# Side-chain replacements in a minibinder for a nucleotidyltransferase domain

The binder covers a largely helical surface of the target, where aromatic and aliphatic side chains lie between charged groups. The target is a polymerase beta nucleotidyltransferase domain-containing protein from unclassified Candidatus Aminicenantes, possibly represented here by a single domain.

Target sequence: MKKEIIKKIQEHLSLRKEILFAYLYGSFLEGKDFKDIDVGIYLDEEKLTRIDSIDYEITLSLSLQKEIKIPFDVKIINLAPLSFKYHVTLGYLLFCRDEAKREEFLCHTWMLYFDFLPAAKNYLKEVLYD

Starting binder, 89 residues: SEELEELLEVIKEVVEKIDDKDVTDEELEEAAKELKEAAEEYAENQDDILAERFSEPFKIYKAMKRKTGNVKAALALWAVMVLIVIQNQ

The two are predicted to dock like this:
Amino acid sequence: MKKEIIKKIQEHLSLRKEILFAYLYGSFLEGKDFKDIDVGIYLDEEKLTRIDSIDYEITLSLSLQKEIKIPFDVKIINLAPLSFKYHVTLGYLLFCRDEAKREEFLCHTWMLYFDFLPAAKNYLKEVLYD
Amino acid sequence: SEELEELLEVIKEVVEKIDDKDVTDEELEEAAKELKEAAEEYAENQDDILAERFSEPFKIYKAMKRKTGNVKAALALWAVMVLIVIQNQ
């Protein structure tokens, strides 16, 4: 059932050429009780400057809900706060049509969030040895 | 699981290598190879969704190493990403 829902999400989103890549995240992904399905999307930058982001998010959420019969919470991640970008990109990649852009986004997000080697080292030690 | 325990031990070895002031890039690259193998072994024993989430950390490791030239930092970040994916299970 979960795999079938994910396939429908992938198919729905992949028809929208302005979406360069998308992630599934949140409680639905983690196998917990959930009220809605959380999806983060990265839009083509030219398209982003020409839309109302809130309207786009709501309209896409409702379109997904109509097809899949589960509430959705779609968020555009291009300019989201760093901690949110980090959280979303830990999720499951739904699809990608521009790998170079996605690599750029991931590298930038994760490098900034962990502040490079010292923060990464401290995290590893705290989790592994405590 | 046995595969998870092995992966966690490899991650501990990575931490030891990045703390070693005398470590060479060759030793770090060997640790990276061991991490890749252990992560792949663990992923083969998981559902497809989890298995696919493990491919991203390795891709980011390669990109980070290329962009910064810092093998130690790239390896540390990869290990962090792998551990976070495990912990969110």

Binder helix 1 lies against target residues K121 to Y129, helix 3 runs from the target's N-terminus past Y92 to F116, and helix 4 meets target W110, F114, Y123 and L124. All structures and binding changes are computed, coming from a model's assessment of each predicted interface, and none is measured. Each design alters the incumbent, the best binder so far, and is compared with it.

## 1. N88M

Binder N88, at the end of helix 4, only grazes target E30 and L90. Its replacement by methionine is predicted to be harmless but brings no gain, so the starting design stays. Methionine rests against target E30, a charged residue that probably offers little reward to a nonpolar side chain.

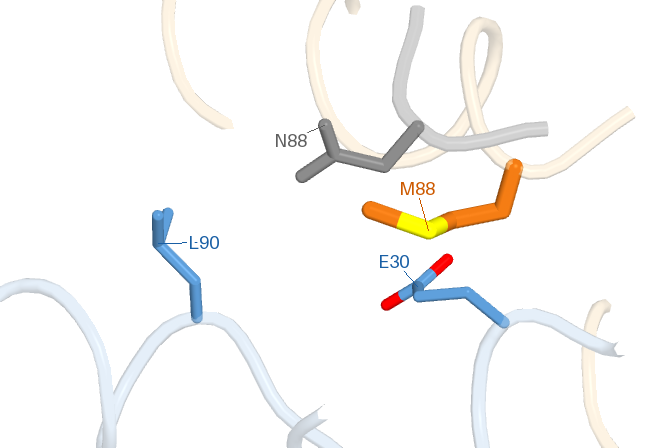
N88M beside target E30 and L90, with the old side chain gray, the new one orange and target residues blue. Here and below, any dashes link polar atoms that lie close in one sampled model; only those that persist from model to model count as bonds in the text.

## 2. V15L

In binder helix 1, V15 lies against target L124 and K125. With leucine, computed binding is essentially unchanged, and the incumbent stands. The longer side chain also reaches target K121 and Y129, so touching more residues need not improve an interface.

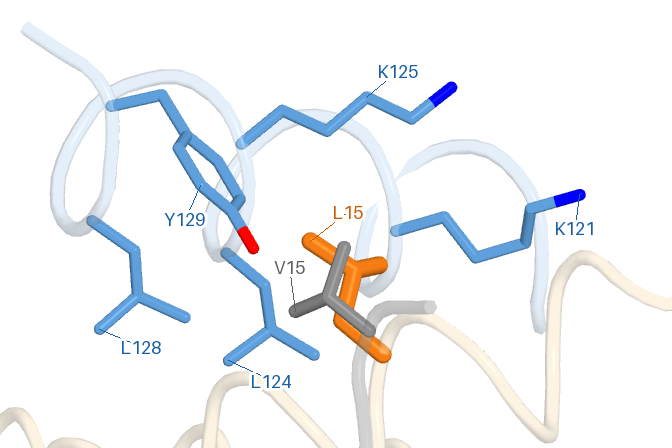
V15L with target K121, L124, K125, L128 and Y129.

## 3. M81A

M81, on binder helix 4, packs against target W110. The alanine design is expected to be a stronger binder and becomes the incumbent. A81 still touches W110, binder M64 now joins it there, and binder L77 shifts from W110 to target M111 and F116. The long methionine may have crowded this spot, keeping its neighbours from settling.

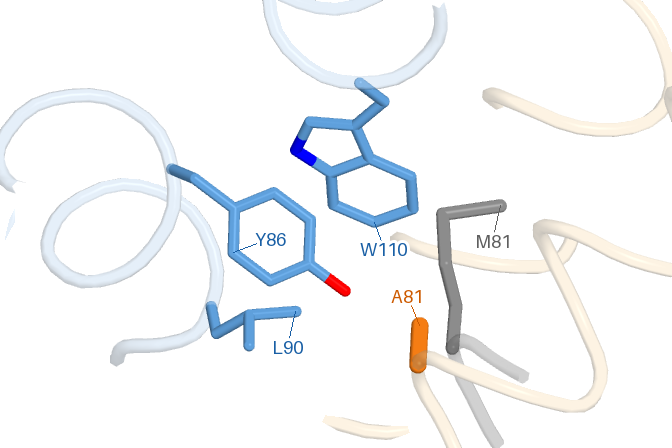
M81A with target Y86, L90 and W110.

## 4. L8F

L8 of binder helix 1 makes only glancing contact with target L128. Phenylalanine leaves the score about level and is not kept. The ring likewise just brushes L128, suggesting that this position is too peripheral for added bulk to matter.

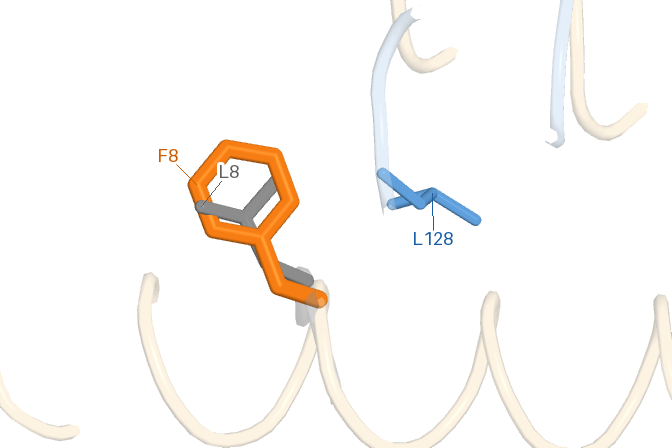
L8F near target L128.

## 5. T68P

Binder T68, late in helix 3, rests on target M111 and F116. Proline here is predicted to be harmful and is discarded. It makes no lasting contact with the target, and binder M64 loses target C107 and W110. Lacking a backbone amide hydrogen, proline may distort the end of the helix.

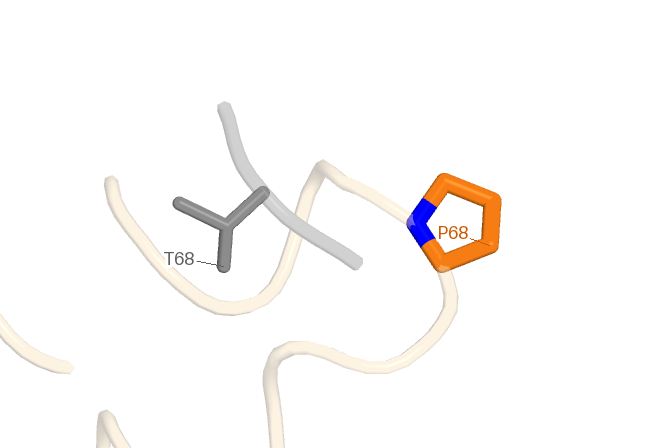
T68P, with the old binder laid onto the new pose and no target residue close enough to be drawn.

## 6. R53L

R53, on binder helix 3, forms a salt bridge with target E30, hydrogen-bonds to the backbone of L90, and lies against L29, G91 and Y92. Computed binding goes down with leucine, so arginine stays. L53 keeps the packing on G91 and Y92 but can make neither polar interaction, which plausibly contributes to the decline.

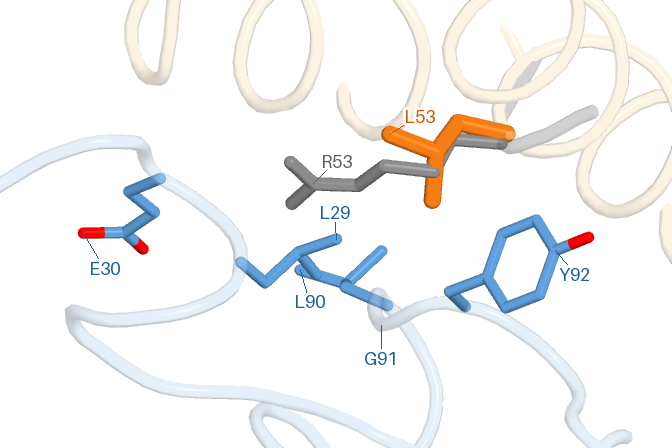
R53L with target L29, E30, L90, G91 and Y92.

## 7. R53Q + A81M

Glutamine replaces binder R53, the partner of target E30 and the L90 backbone, while binder A81, against target W110, reverts to methionine. The pair is far inferior by the score and is dropped. The model cannot place this binder with confidence, so there are no contacts to interpret. Methionine 81 has already compared poorly with alanine, and the loss cannot be assigned to glutamine alone.

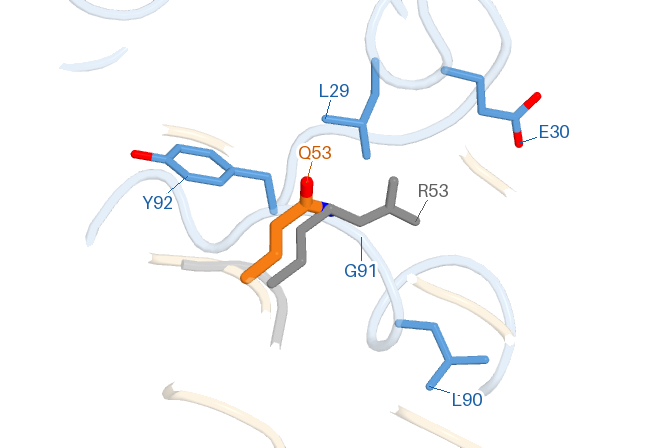
R53Q with target L29, E30, L90, G91 and Y92.

## 8. R53H

Histidine alone now replaces binder R53, beside target E30 and the L90 to Y92 segment. This is expected to reduce affinity sharply, and the incumbent remains. No reliable binding arrangement emerges. A short, rigid ring may be unable to reach arginine's polar partners, though that is conjecture.

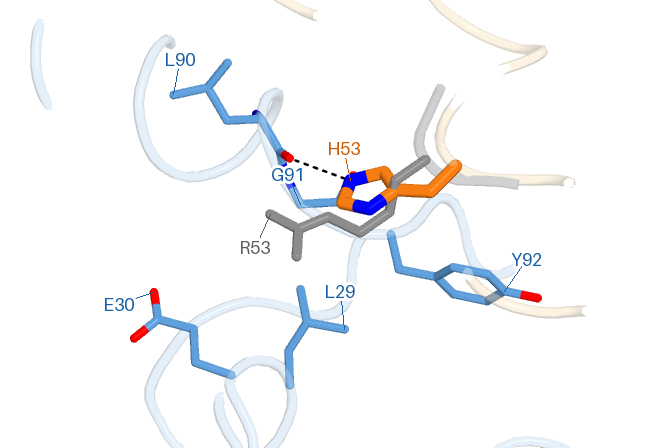
R53H with target L29, E30, L90, G91 and Y92.

## 9. A81T

Threonine replaces binder A81, whose methyl group touches target W110. The replacement is predicted to be harmless, without improving on alanine, which is retained. T81 keeps W110, adds packing on target L90 and hydrogen-bonds to target Y86. Together with the methionine result, this suggests room for a compact side chain, whether polar or not.

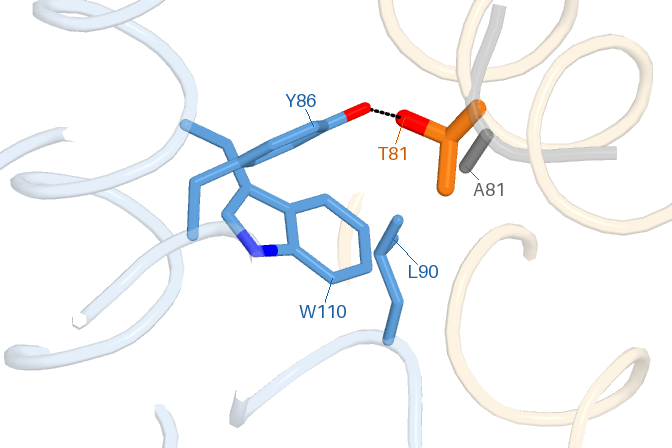
A81T with target Y86, L90 and W110.

## 10. Q87K

Near the end of binder helix 4, Q87 hydrogen-bonds to target Y123. The lysine design is expected to bind about as well and is not adopted. It trades that bond for packing on target V127, so either the bond contributes little or the new contact compensates.

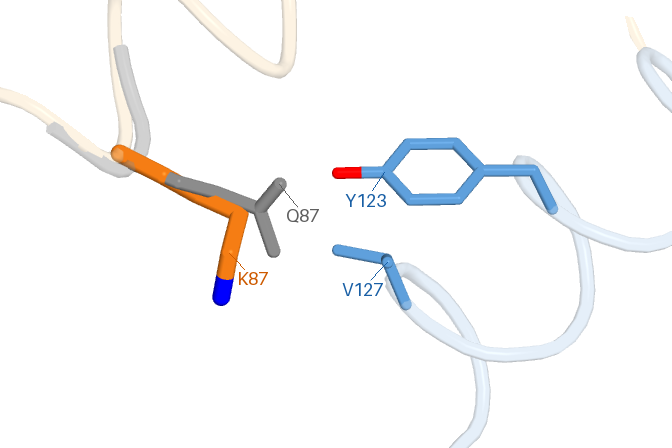
Q87K with target Y123 and V127.

## 11. M64G

Binder M64 extends from helix 3 onto target C107, W110 and M111. Glycine is expected to give a weaker binder and is rejected. Only a faint contact with C107 survives, and binder T68, N70 and A73 all lose target F116. Removing the side chain probably uncovers a hydrophobic patch, and glycine may also loosen the helix.

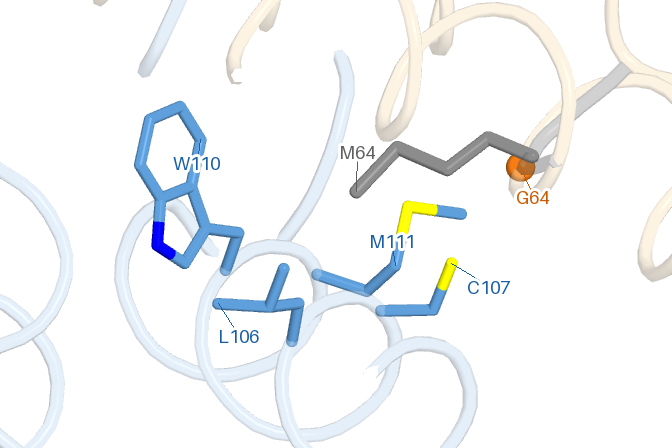
M64G with target L106, C107, W110 and M111.

## 12. K12S + E56S

Binder K12, in helix 1, packs on target L128 and Y129 and has a backbone hydrogen bond with Y129, while binder E56, in helix 3, forms a salt bridge with target R102. With serine at both positions computed binding goes down, and neither is kept. Each serine hydrogen-bonds to an old partner, S12 to Y129 and S56 to R102. These bonds apparently do not make up for the lost packing and charge pairing, although the two effects cannot be separated.

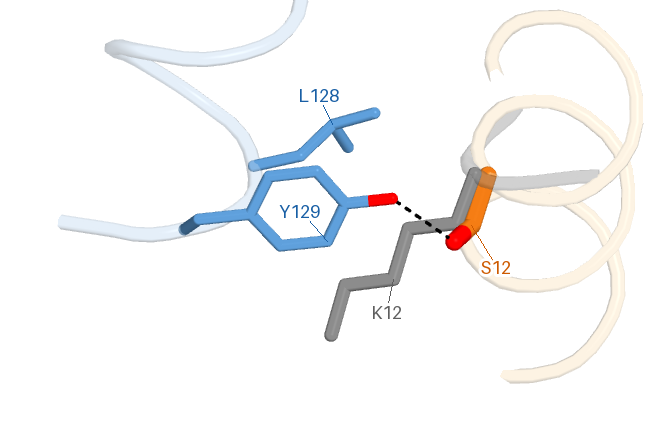
K12S with target L128 and Y129.

## 13. R53K + I60V

Both replacements fall in binder helix 3, where R53 engages target E30 and the L90 backbone and I60 covers target L106 and W110. The combination is predicted to be very harmful and is set aside. The complex is too uncertain for its contacts to be read. Lysine preserves the charge but not arginine's hydrogen-bond geometry, and valine trims a hydrophobic contact, so either could be responsible.

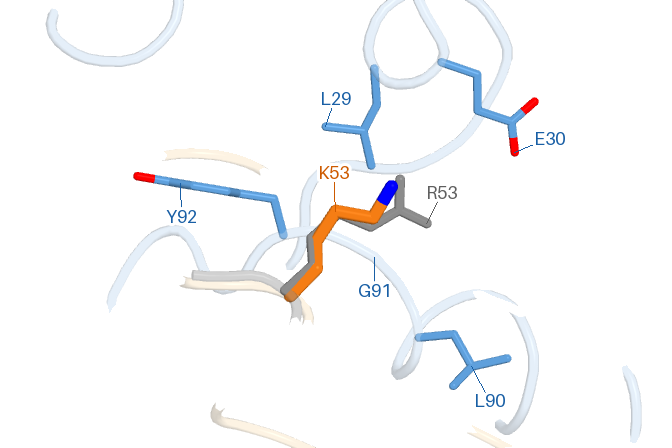
R53K with target L29, E30, L90, G91 and Y92.

## 14. A73Y

Early in binder helix 4, A73 touches target F116 and L117. Tyrosine is expected to enhance affinity greatly, and this design becomes the incumbent. Y73 packs on target D115, F116 and L117 and hydrogen-bonds to the backbone of M111 and F114. The ring probably fills space that alanine leaves open beside this loop, while the hydroxyl ties it to the main chain. The gain comes even though binder T68 and N70 lose F116.

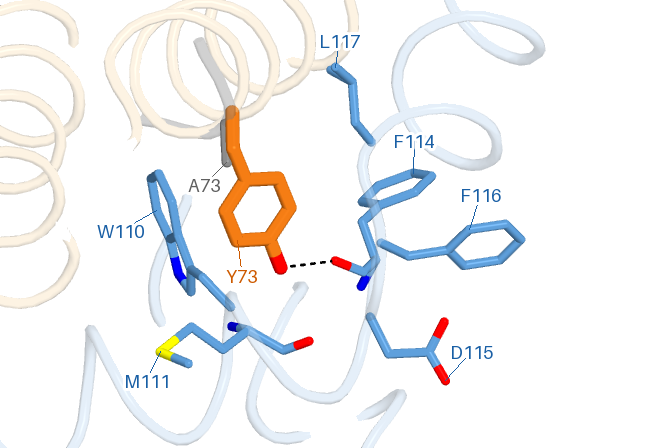
A73Y with target W110, M111, F114, D115, F116 and L117.

## 15. R53Q + M64I

Binder R53, still paired with target E30 and the L90 backbone, becomes glutamine, and binder M64, now on target C107 and M111, becomes isoleucine. The design is superior by the score, and both replacements are carried forward. Q53 gives up the salt bridge but keeps the L90 hydrogen bond and G91 packing, I64 covers the same residues as methionine, and binder E52 gains a hydrogen bond to target Y92.

Neither replacement can take the credit alone. Arginine is evidently dispensable in this setting, and the contrast with design 7 may reflect the different residues at binder positions 64, 73 and 81.

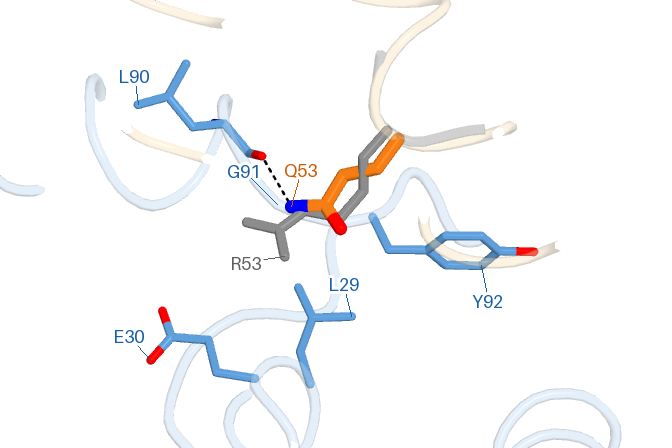
R53Q with target L29, E30, L90, G91 and Y92.

## 16. K67L

K67, in binder helix 3, lies against target C107. Leucine is expected to reduce affinity, so lysine stays. L67 touches target M111 instead, and binder I64 gains target W110. These seemingly suitable hydrophobic contacts do not explain the decline.

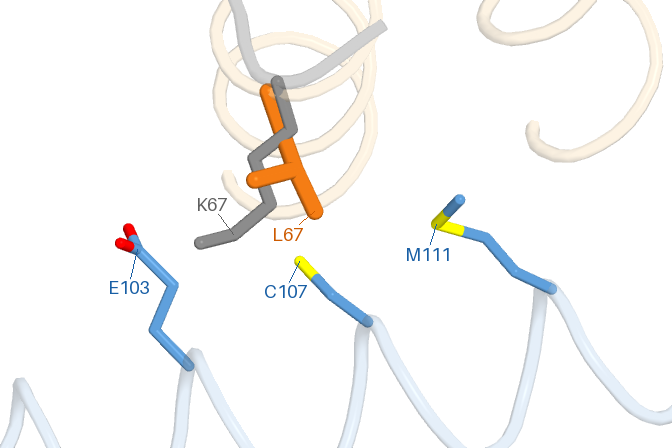
K67L with target E103, C107 and M111.

## 17. K72M

Binder K72, near the start of helix 4, packs on target L117. The methionine design is inferior by the score and is not retained. It keeps that contact, but binder I18, D19 and Y73 lose packing on target L117, K121 and D115, respectively. Lysine may therefore help position the surrounding residues.

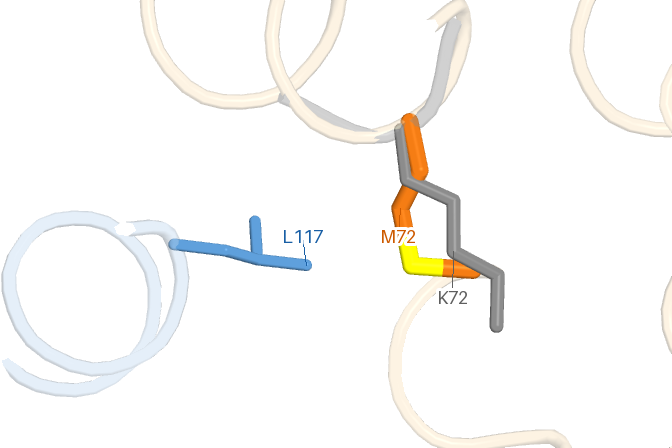
K72M beside target L117.

## 18. R66K + Y73F

R66 of binder helix 3 forms a salt bridge with target E103, and binder Y73 both packs on the target's F116 loop and bonds to the M111 and F114 backbone. With lysine and phenylalanine in their places, computed binding goes down steeply, and the incumbent holds. K66 has no persistent partner, while F73 keeps most of the packing but lacks the hydrogen bonds. The missing hydroxyl is a plausible cause, but so is the lost salt bridge.

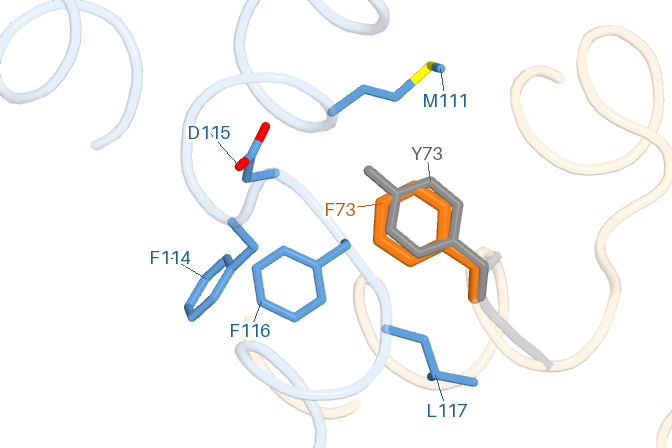
Y73F with target M111, F114, D115, F116 and L117.

## 19. V80Y

Binder V80, in helix 4, sits among target F114, A120, Y123 and L124. Tyrosine is predicted to be harmful here and is not adopted. It reaches target Y86 and L117 but loses A120, while binder I18 and D19 lose packing on target L117 and K121. The ring is probably too large for a site that valine already fills.

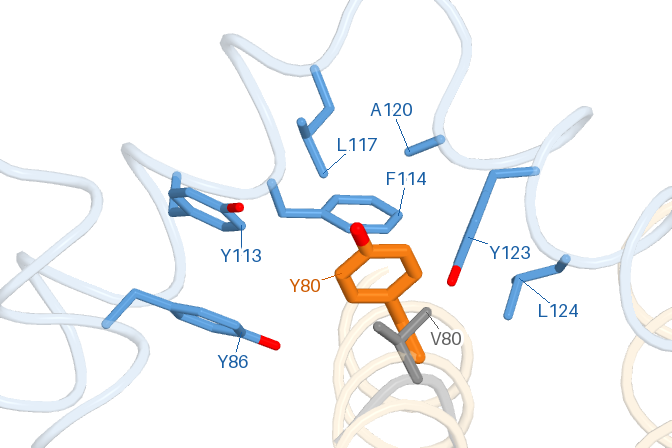
V80Y with target Y86, Y113, F114, L117, A120, Y123 and L124.

## The final design and what the target favors

The best design is design 15, carrying R53Q + M64I + A73Y + M81A. Its interface is confidently modelled, and it is expected to be a much stronger binder than the starting design.

Final sequence: SEELEELLEVIKEVVEKIDDKDVTDEELEEAAKELKEAAEEYAENQDDILAEQFSEPFKIYKAIKRKTGNVKYALALWAVAVLIVIQNQ

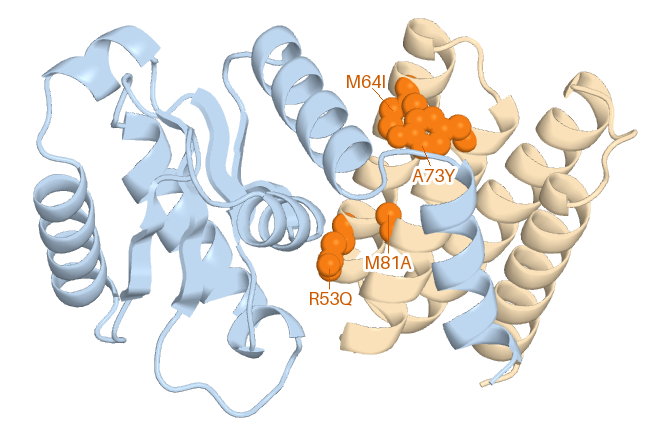
The final complex, with the target pale blue, the binder pale orange and side chains that differ from the start as orange spheres.

The predictions favor a hydrophobic core of well-matched side chains. Tyrosine at binder position 73, against the target's F114 to L117 loop and bonded to the backbone, gives the largest gain from a single replacement. Position 81 suits a compact residue beside target W110, position 80 prefers valine to tyrosine, and position 64 suits methionine or isoleucine over target C107 and M111. Binder I60, L77, L83 and I84 complete this core, although none is tested alone.

Around the core, the predictions favor arginine or, in the final setting, glutamine at binder position 53, both bonded to the target L90 backbone. They also support keeping binder K67 and K72 and, on evidence from paired replacements only, K12 and the salt bridges from binder E56 and R66 to target R102 and E103. Binder positions 8, 15, 87 and 88 tolerate the replacements tried, without benefit. The choices to avoid are leucine or histidine at 53, glycine at 64, proline at 68, the nonpolar residues tried at 67 and 72, and bulky side chains at 80 and 81.